Editing a nanobody against a DUF6883 domain-containing protein

The target, a DUF6883 domain-containing protein from Sphingosinicellaceae (possibly just one domain of it): MVPDAKVRDYLLNPDNLQNGGKAGLFASFGFAAAEWSVLAAALSRHVIDNEVVAETISAHGTKYVVRCNLMSPDGRNPCMTSVWIVDVGGSIYRLVTAF

The starting nanobody, numbered sequentially rather than by an antibody scheme: QVQLVESGGGLVQAGDSLRLSCAASGRIFSFLGMGWFRQALGKEREFVAVIRWGDGSTYYTDSVKGRFTISRDNAKNTVYLQMNSLKPEDTAVYYCARANLLSEDNRGLPEFYRYWGQGTQVTVSS

Predicted complex (target, then binder):
């Protein structure tokens, strides 16, 4: 699951000071804020088409780190990291961040 | 590299049982899913059953509930499909499939499974 707000309001929002420049990064590969659903779809495929490289268990849930290639509009398909979480007792993974 | 190797298919009579096996290589994570899809001649590939590795939770398509049982052997990295009370409608090529992370909201859809076996034929005659 890739929450709409995570992509629209965090990853692709140049005015979000908490995203550490991620909006600029994704824009440089052709992801437009107005078409945020394109990044959401690409991240949804990223977790399926790539390898889990780390699993970290905590009191709040289990995180999974996924790498590498993210399908991008400009075709460069950069090696990106996506981070996913399953809450304790949960049955659905959701996006935490990507970079 | 992940490889999935199925075995156990064959020709049986209606009412008989078969057990399919699928051995997997590669890393195992607790949220990994392994299971089975099948494809009858002239039809689309359909979901049969899946097990989540870490907690052993299972999910079945309605037409096999009560007849088929999926299980796993952690030591051998192998899943099994015990197929009881087989019907001619169960005739298909059965494919082992693996999702690196199995989410309950998409576990029945083949596009969410990265790795596939070559398939094993199950034929149930009347």
């Amino acid at each position: 699951m890739v929450p709409d707000a995570k992509v629209r309001d965090y990853l692709l929002n140049p005015d979000n000071l908490q995203n550490g420049g991620k909006a600029g990064l994704f824009a440089s590969f052709g992801f437009a804020a107005a078409e945020w659903s394109v990044l959401a779809a690409a991240l949804s495929r990223h977790v399926i088409d790539n390898e889990v490289v780390a699993e970290t268990i905590s009191a709040h849930g289990t995180k999974y780190v996924v790498r590498c290639n993210l399908m991008s509009p400009d075709g460069r398909n950069p090696c990106m990291t996506s981070v996913w979480i399953v809450d304790v007792g949960g049955s659905i993974y959701r996006l935490v961040t990507a970079f | 590299q992940v490889q999935l190797v199925e075995s156990g298919g064959g020709l049986v009579q209606a009412g008989d049982s078969l057990r399919l096996s699928c051995a997997a290589s590669g890393r195992i994570f607790s949220f990994l899913g392994m299971g089975w899809f099948r494809q009858a001649l002239g039809k689309e590939r359909e979901f049969v059953a899946v097990i989540r590795w870490g907690d052993g939770s299972t999910y079945y398509t309605d037409s096999v509930k009560g007849r088929f049982t999926i299980s796993r052997d952690n030591a051998k990295n192998t899943v099994y499909l015990q197929m009881n009370s087989l019907k001619p409608e169960d005739t298909a090529v059965y494919y082992c499939a693996r999702a690196n992370l199995l989410s309950e909201d998409n576990r029945g859809l083949p596009e969410f499974y990265r790795y596939w076996g070559q398939g094993t034929q199950v034929t149930v005659s009347s």

Every structure and binding effect described here is a computational prediction, not a measurement.

1. The binder's Tyr115, in CDR3, hydrogen-bonds to target Glu51. Is binding lost with p.Tyr115Arg? Yes, predicted binding declines sharply, and the starting design remains the parent, the best design so far and the basis for the next edit. The variant cannot be placed reliably on the target. Although arginine could in principle pair with glutamate, this spot may need the shape and reach of tyrosine.

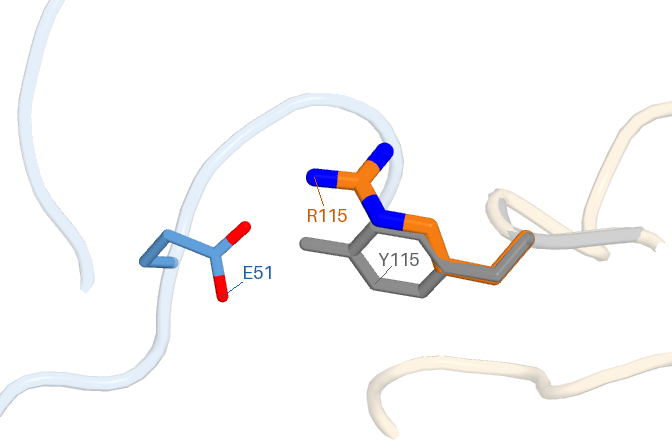
Close-up of p.Tyr115Arg overlaid on the parent's pose near target Glu51, with the old side chain gray, the new one orange and the target's residues blue. Each close-up shows one of several predicted models, with close polar atoms joined by dashes; only those that persist from model to model count as bonds in the text.

2. In CDR1, Phe31 rests against target Tyr64, Val86, Ser91, Ile92 and Tyr93. True or false: p.Phe31His would cost the binder some of its binding. False; it is predicted to gain binding, and the variant becomes the parent. His31 lies against target Thr62, Tyr64 and Val86, hydrogen-bonding to Tyr64 through both backbone and side chain. A ring that can also make polar bonds probably suits this site. Elsewhere, binder Arg52 gains a bond to the target's Gly90 backbone and binder Asn106 to target Tyr93, while the binder's Ser30, Asn100 and Leu101 give up some contact.

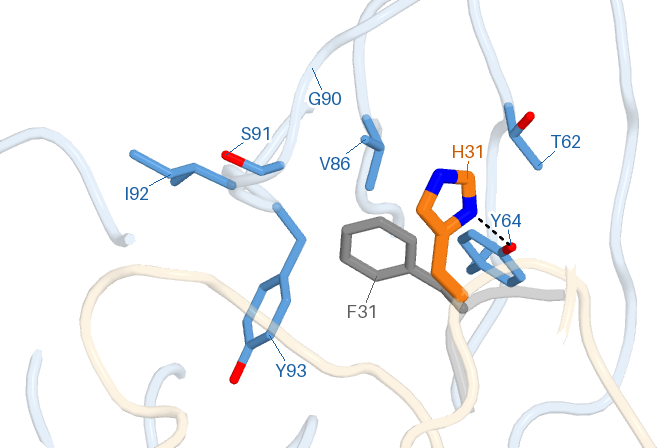
The p.Phe31His edit among target Thr62, Tyr64, Val86 and Gly90 to Tyr93.

3. Binder Ser30 bonds to target Glu55 through backbone and side chain, while Leu102 in CDR3 only grazes target Ser91 and Tyr93. Does the variant with p.Ser30Gln and p.Leu102Gly still hold onto the target as well as before? No, it is predicted to hold on far less well, and the parent stays. Gln30 keeps the backbone bond and reaches target Thr62, but binder Ser103 leaves target Tyr93 and binder Glu104 loses its backbone pairing with target Ser91. Glycine may loosen CDR3, though the two edits are not tested separately.

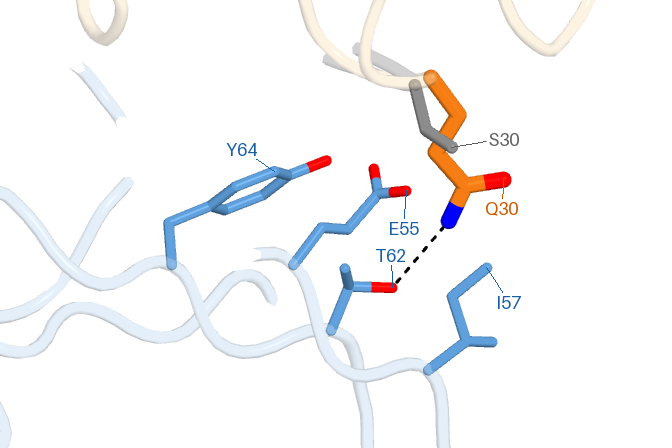
The p.Ser30Gln edit with target Glu55, Ile57, Thr62 and Tyr64.

4. Arg114 in CDR3 leans on target Asp49 and hydrogen-bonds to its backbone. Should p.Arg114Tyr be considered a gain-of-binding edit? No, it brings a large predicted loss and is dropped. No dependable binding arrangement emerges. A flexible, positive side chain probably suits this acidic stretch of the target better than a neutral ring.

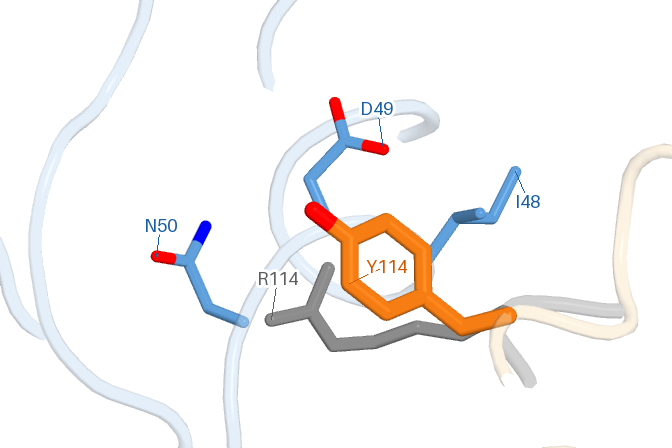
The p.Arg114Tyr edit beside target Ile48, Asp49 and Asn50.

5. Glu104 in CDR3 sits against target Ser91, with a side-chain hydrogen bond and another between their backbones. Does the p.Glu104Asp variant lose affinity for the target? No, predicted affinity is roughly preserved, though the parent is kept. Asp104 makes the same contacts, suggesting that the shorter acid can do the same job. Binder Asp105 now meets target Ile92, and binder Arg52 loses its bond to target Gly90.

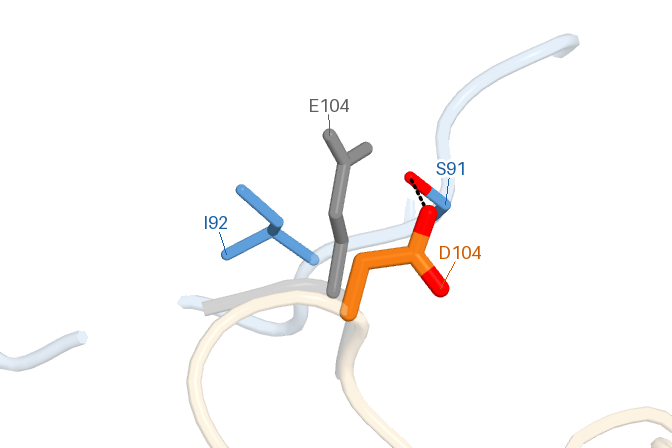
The p.Glu104Asp edit beside target Ser91 and Ile92.

6. Binder Ser30 bonds to target Glu55, and its neighbour His31 touches target Thr62 and Val86 while bonding to Tyr64. Is binding lost with p.Ser30Ile and p.His31Val together? Yes, computed binding declines steeply, and neither edit is kept. The modelled complex is too uncertain to show new contacts. Both replacements are branched and nonpolar, so the loss of side-chain hydrogen bonds is a plausible cause, with neither edit's share known.

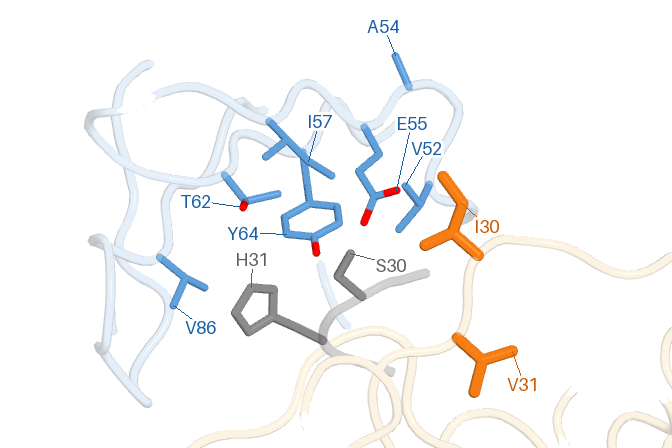
The p.Ser30Ile and p.His31Val edits overlaid on the parent's pose, near target Glu55, Thr62, Tyr64 and Val86.

7. Arg27 in CDR1 just brushes target Val53, and Phe112 in CDR3 presses on target Ile48. True or false: p.Arg27Lys with p.Phe112Ala would cost the binder some of its binding. False; the pair gains predicted binding, and both edits join the parent. Lys27 has no lasting target contact, Ala112 hardly reaches Ile48, and binder Leu101 regains contact with target Val52. Removing the bulky ring may let CDR3 settle better, but the contacts do not clearly explain the gain, and neither edit can be credited alone.

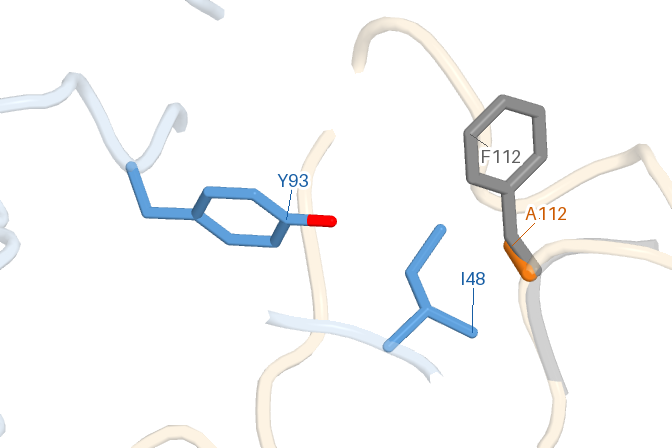
The p.Phe112Ala edit with target Ile48 and Tyr93.

8. Binder Ser103 lies against target Tyr93 and bonds to its backbone, while binder Glu104 pairs with target Ser91. Does the variant with p.Ser103Ala and p.Glu104Met hold on as well as the parent? No, its modelled hold is much weaker, and it is set aside. Ala103 makes no steady contact, and Met104 touches target Val86 and Ser91 without hydrogen bonds. Binder Arg52 and Asn106 lose their bonds too. Nonpolar contact seems a poor substitute for the polar network along this target loop.

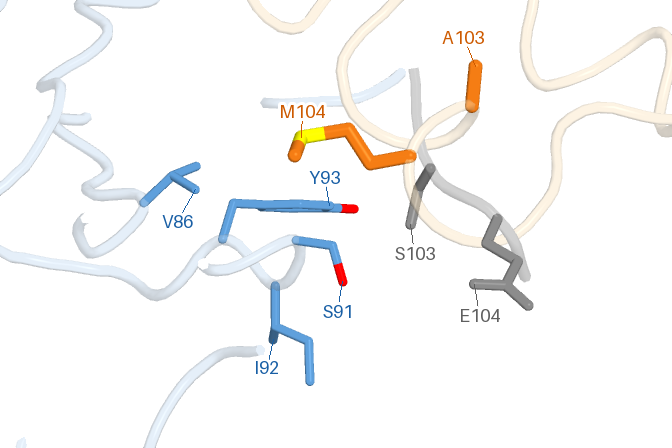
The p.Ser103Ala and p.Glu104Met edits, with the parent overlaid on the new pose, near target Val86, Ser91, Ile92 and Tyr93.

9. Phe29 in CDR1 nestles against target Val52, Glu55 and Tyr64, while Asp105 in CDR3 skims target Met1 and Ile92. Should p.Phe29Glu with p.Asp105Pro be considered a gain-of-binding variant? No, it is predicted to lose binding heavily, and the parent stands. The binder finds no convincing position. An acid near target Glu55 could be repelled, and proline could distort CDR3; either or both may be responsible.

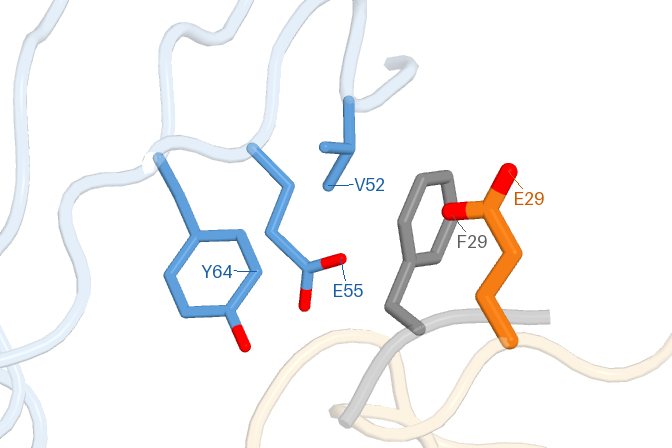
The p.Phe29Glu edit overlaid on the parent's pose, near target Val52, Glu55 and Tyr64.

10. Binder Phe29 and Leu101 both cover target Val52 and Tyr64, and reach target Glu55 and Tyr93 respectively. Does the variant with p.Phe29His and p.Leu101Gly lose affinity? Yes, much of the predicted affinity is lost, and the edits are discarded. There is no trustworthy complex to inspect. Together, a more polar ring and a deleted side chain probably strip away too much hydrophobic contact.

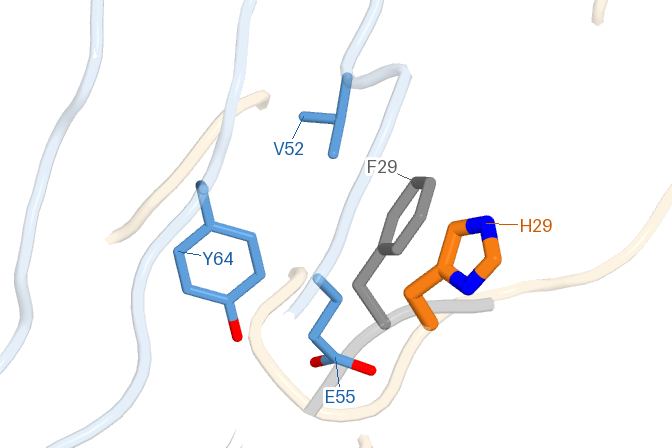
The p.Phe29His edit overlaid on the parent's pose, near target Val52, Glu55 and Tyr64.

11. Binder His31 fits against target Thr62, Tyr64 and Val86 and hydrogen-bonds to Tyr64. Is binding lost with p.His31Met? Yes, predicted binding declines, so histidine stays. Met31 still touches Tyr64 and Val86 but loses the hydrogen bonds and the Thr62 contact, although binder Ser30 picks up a bond to Tyr64. As with the original phenylalanine, nonpolar bulk appears to offer less here than histidine's polar ring.

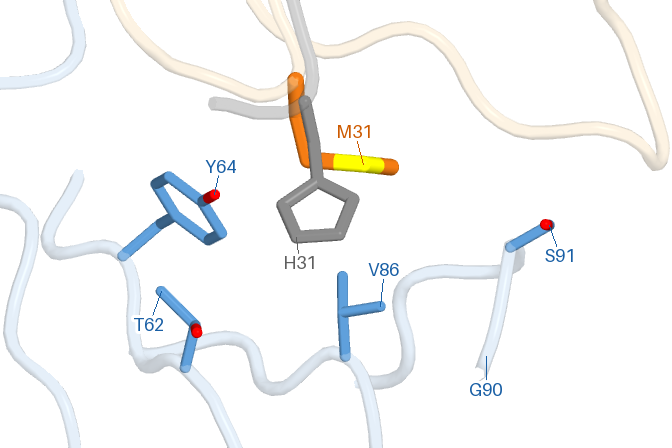
The p.His31Met edit among target Thr62, Tyr64, Val86, Gly90 and Ser91.

12. Arg52 in CDR2 hydrogen-bonds to the backbone of target Gly90. True or false: p.Arg52Ile would cost the binder some of its binding. True, binding is lost in the prediction, and arginine stays. Ile52 has no stable target contact, binder Ser103 separates from target Tyr93, and binder Asn100 replaces Leu101 against target Val52. Because the Gly90 bond disappears at no evident cost in round 5, these wider CDR3 changes may matter more than that bond alone.

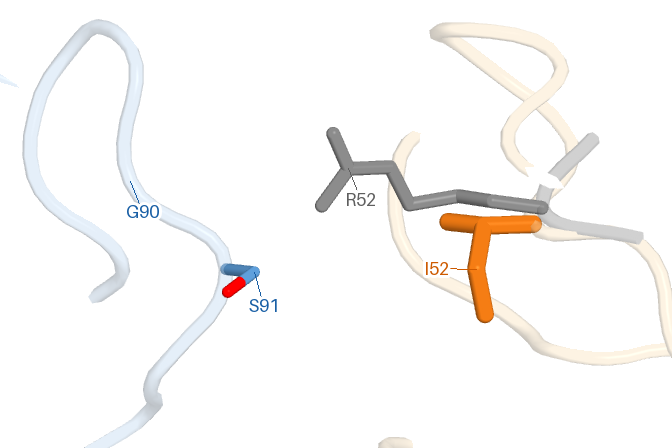
The p.Arg52Ile edit near target Gly90 and Ser91.

13. In the current parent, Arg114 contacts target Asp49, bonds to its backbone and forms a salt bridge with target Glu51, to which binder Tyr115 also bonds. Does the variant with p.Arg114Gly and p.Tyr115Phe still hold on as well? No, it is expected to hold on far less well and is not carried forward. Gly114 scarcely meets target Ile48 and Asp49, and Phe115 rests on target Asn50. The backbone of binder Gln1 now bonds to Glu51, but apparently cannot make up for the missing charge and hydroxyl.

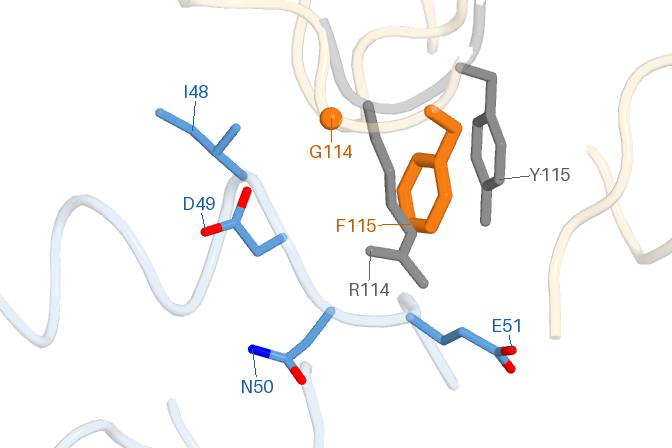
The p.Arg114Gly and p.Tyr115Phe edits along target Ile48, Asp49, Asn50 and Glu51.

14. Binder Arg114, which engages target Asp49 and Glu51, now changes alone. Should p.Arg114Ile be considered a gain-of-binding edit? No, computed binding falls a long way, and the parent is unchanged. The variant has no well-defined placement on the target. Isoleucine's side chain can form neither a salt bridge nor a hydrogen bond, and together with the tyrosine and glycine variants this suggests a need for arginine's charge and reach.

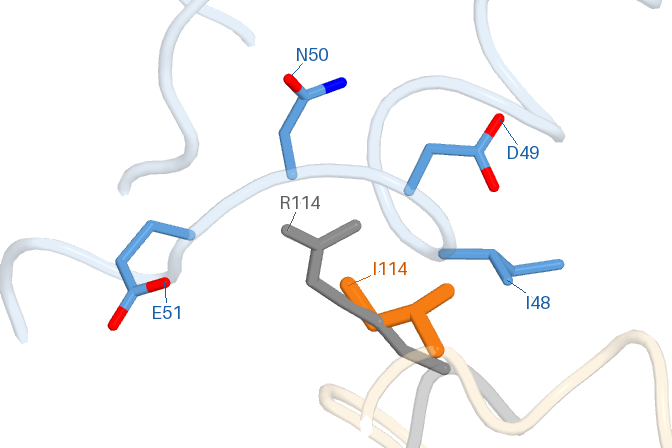
The p.Arg114Ile edit along target Ile48, Asp49, Asn50 and Glu51.

15. Binder Asp105 makes only glancing contact with target Met1 and Ile92. Does the p.Asp105Ile variant lose affinity for the target? Yes, predicted affinity drops greatly, and aspartate is retained. Ile105 finds no steady partner, and the binder's Arg52, Ser103 and Glu104 all lose their bonds to the target's backbone. Aspartate may help shape CDR3, which would make it important despite touching so little.

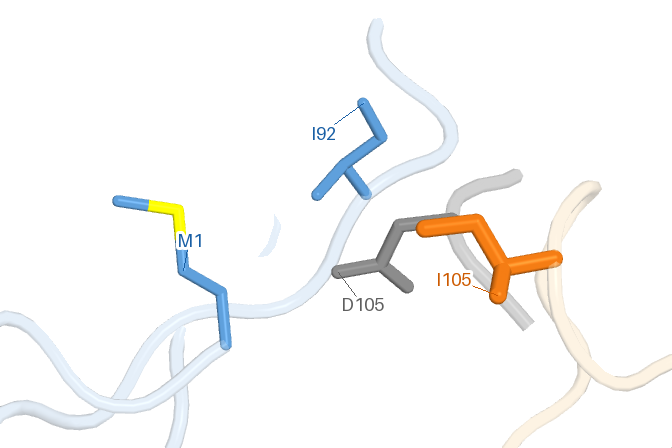
The p.Asp105Ile edit near target Met1 and Ile92.

16. Binder Ser103 tucks against target Tyr93 and bonds to its backbone. Is binding lost with p.Ser103Trp? Yes, modelled binding declines severely, and the edit is dropped. No credible bound structure results. Tryptophan is probably too large for this close approach, and it also removes serine's hydrogen-bonding hydroxyl.

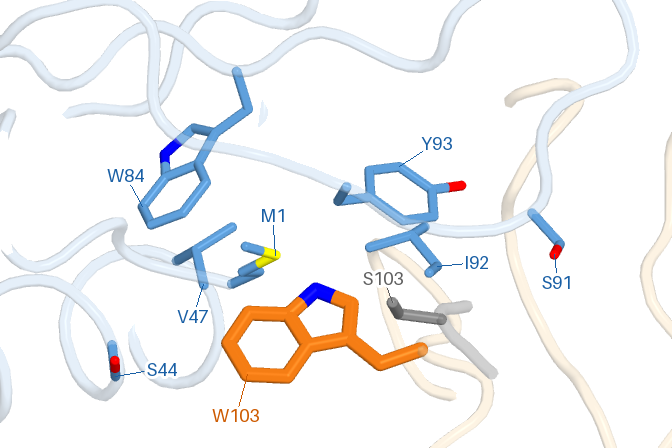
The p.Ser103Trp edit among target residues including Val47, Trp84, Ser91, Ile92 and Tyr93.

17. Binder Phe29 contacts target Val52, Glu55 and Tyr64, and binder Ser30 hydrogen-bonds to that same glutamate. True or false: p.Phe29Ile with p.Ser30Gln would cost the binder some of its binding. False; predicted binding is retained at about the same level, and the parent stays. Ile29 meets the same target residues, while Gln30 keeps the backbone bond and lies along target Glu55 and Ile57. In this pairing, at least, neither the aromatic ring nor the serine hydroxyl seems essential.

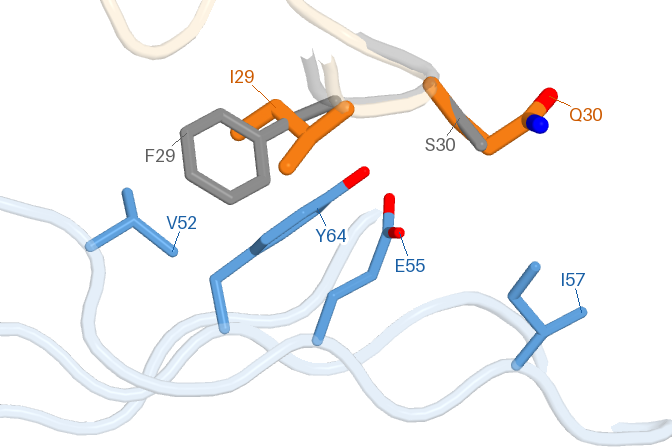
The p.Phe29Ile and p.Ser30Gln edits with target Val52, Glu55, Ile57 and Tyr64.

18. Binder His31 bonds to target Tyr64 and touches Thr62 and Val86 nearby, while binder Ser103 bonds to the backbone of target Tyr93. Does the variant with p.His31Met and p.Ser103Gly hold on as well as before? No, its predicted hold is far weaker, and it is set aside. Met31 touches Tyr64 and Val86 without hydrogen bonds, and Gly103 only grazes target Ser91 and Tyr93. The loss exceeds that of p.His31Met alone in round 11, suggesting that removing the serine adds its own cost.

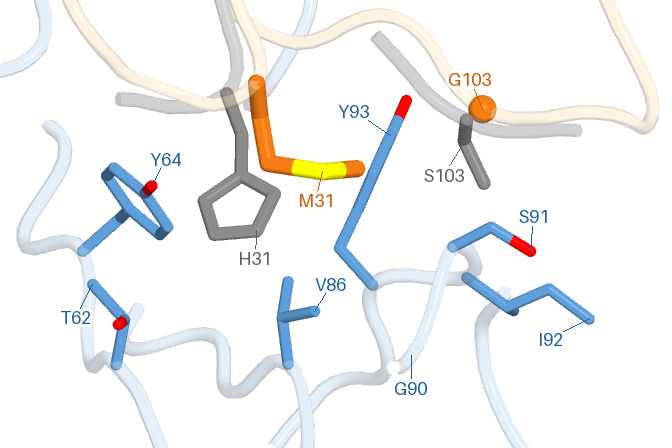
The p.His31Met and p.Ser103Gly edits among target Thr62, Tyr64, Val86 and Gly90 to Tyr93.

The best design overall is the parent from round 7, carrying p.Arg27Lys, p.Phe31His and p.Phe112Ala. Its predicted binding is far better than that of the starting design, although confidence in the modelled interface is only moderate.

Its sequence: QVQLVESGGGLVQAGDSLRLSCAASGKIFSHLGMGWFRQALGKEREFVAVIRWGDGSTYYTDSVKGRFTISRDNAKNTVYLQMNSLKPEDTAVYYCARANLLSEDNRGLPEAYRYWGQGTQVTVSS

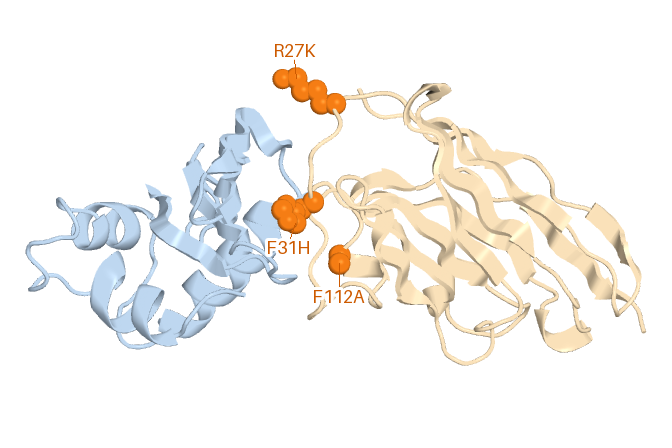
The whole final complex, with the target pale blue, the binder pale orange and the side chains changed by p.Arg27Lys, p.Phe31His and p.Phe112Ala as orange spheres.

On the target's strands around Val52, Glu55 and Tyr64, the predictions favor hydrophobic cover combined with hydrogen bonds. Binder Phe29 and Leu101 supply the cover, the backbone of binder position 30 bonds to Glu55, and isoleucine at 29 with glutamine at 30 serves about equally well. At binder position 31, histidine outperforms phenylalanine and methionine, probably because its ring both fits against Tyr64 and bonds to it.

Along the target loop from Gly90 to Tyr93, they favor polar binder residues: Arg52, a small hydroxyl-bearing Ser103, either acid at 104, and Asn106, with Asp105 perhaps supporting the shape of CDR3. At the target's acidic Asp49 and Glu51, they favor the binder's positive Arg114 and hydrogen-bonding Tyr115, while the backbone of binder Glu111 bonds to target Arg45. A large side chain at binder position 112 appears unnecessary, at least alongside Lys27.

The predictions argue against replacing the binder's Arg114 or Tyr115, putting isoleucine at 52 or 105, or adding bulk at 103. They also disfavor combinations that put glycine or proline into CDR3, remove the polar side chains at 30 and 31 or at 103 and 104, or thin out the hydrophobic contact at 29 and 101.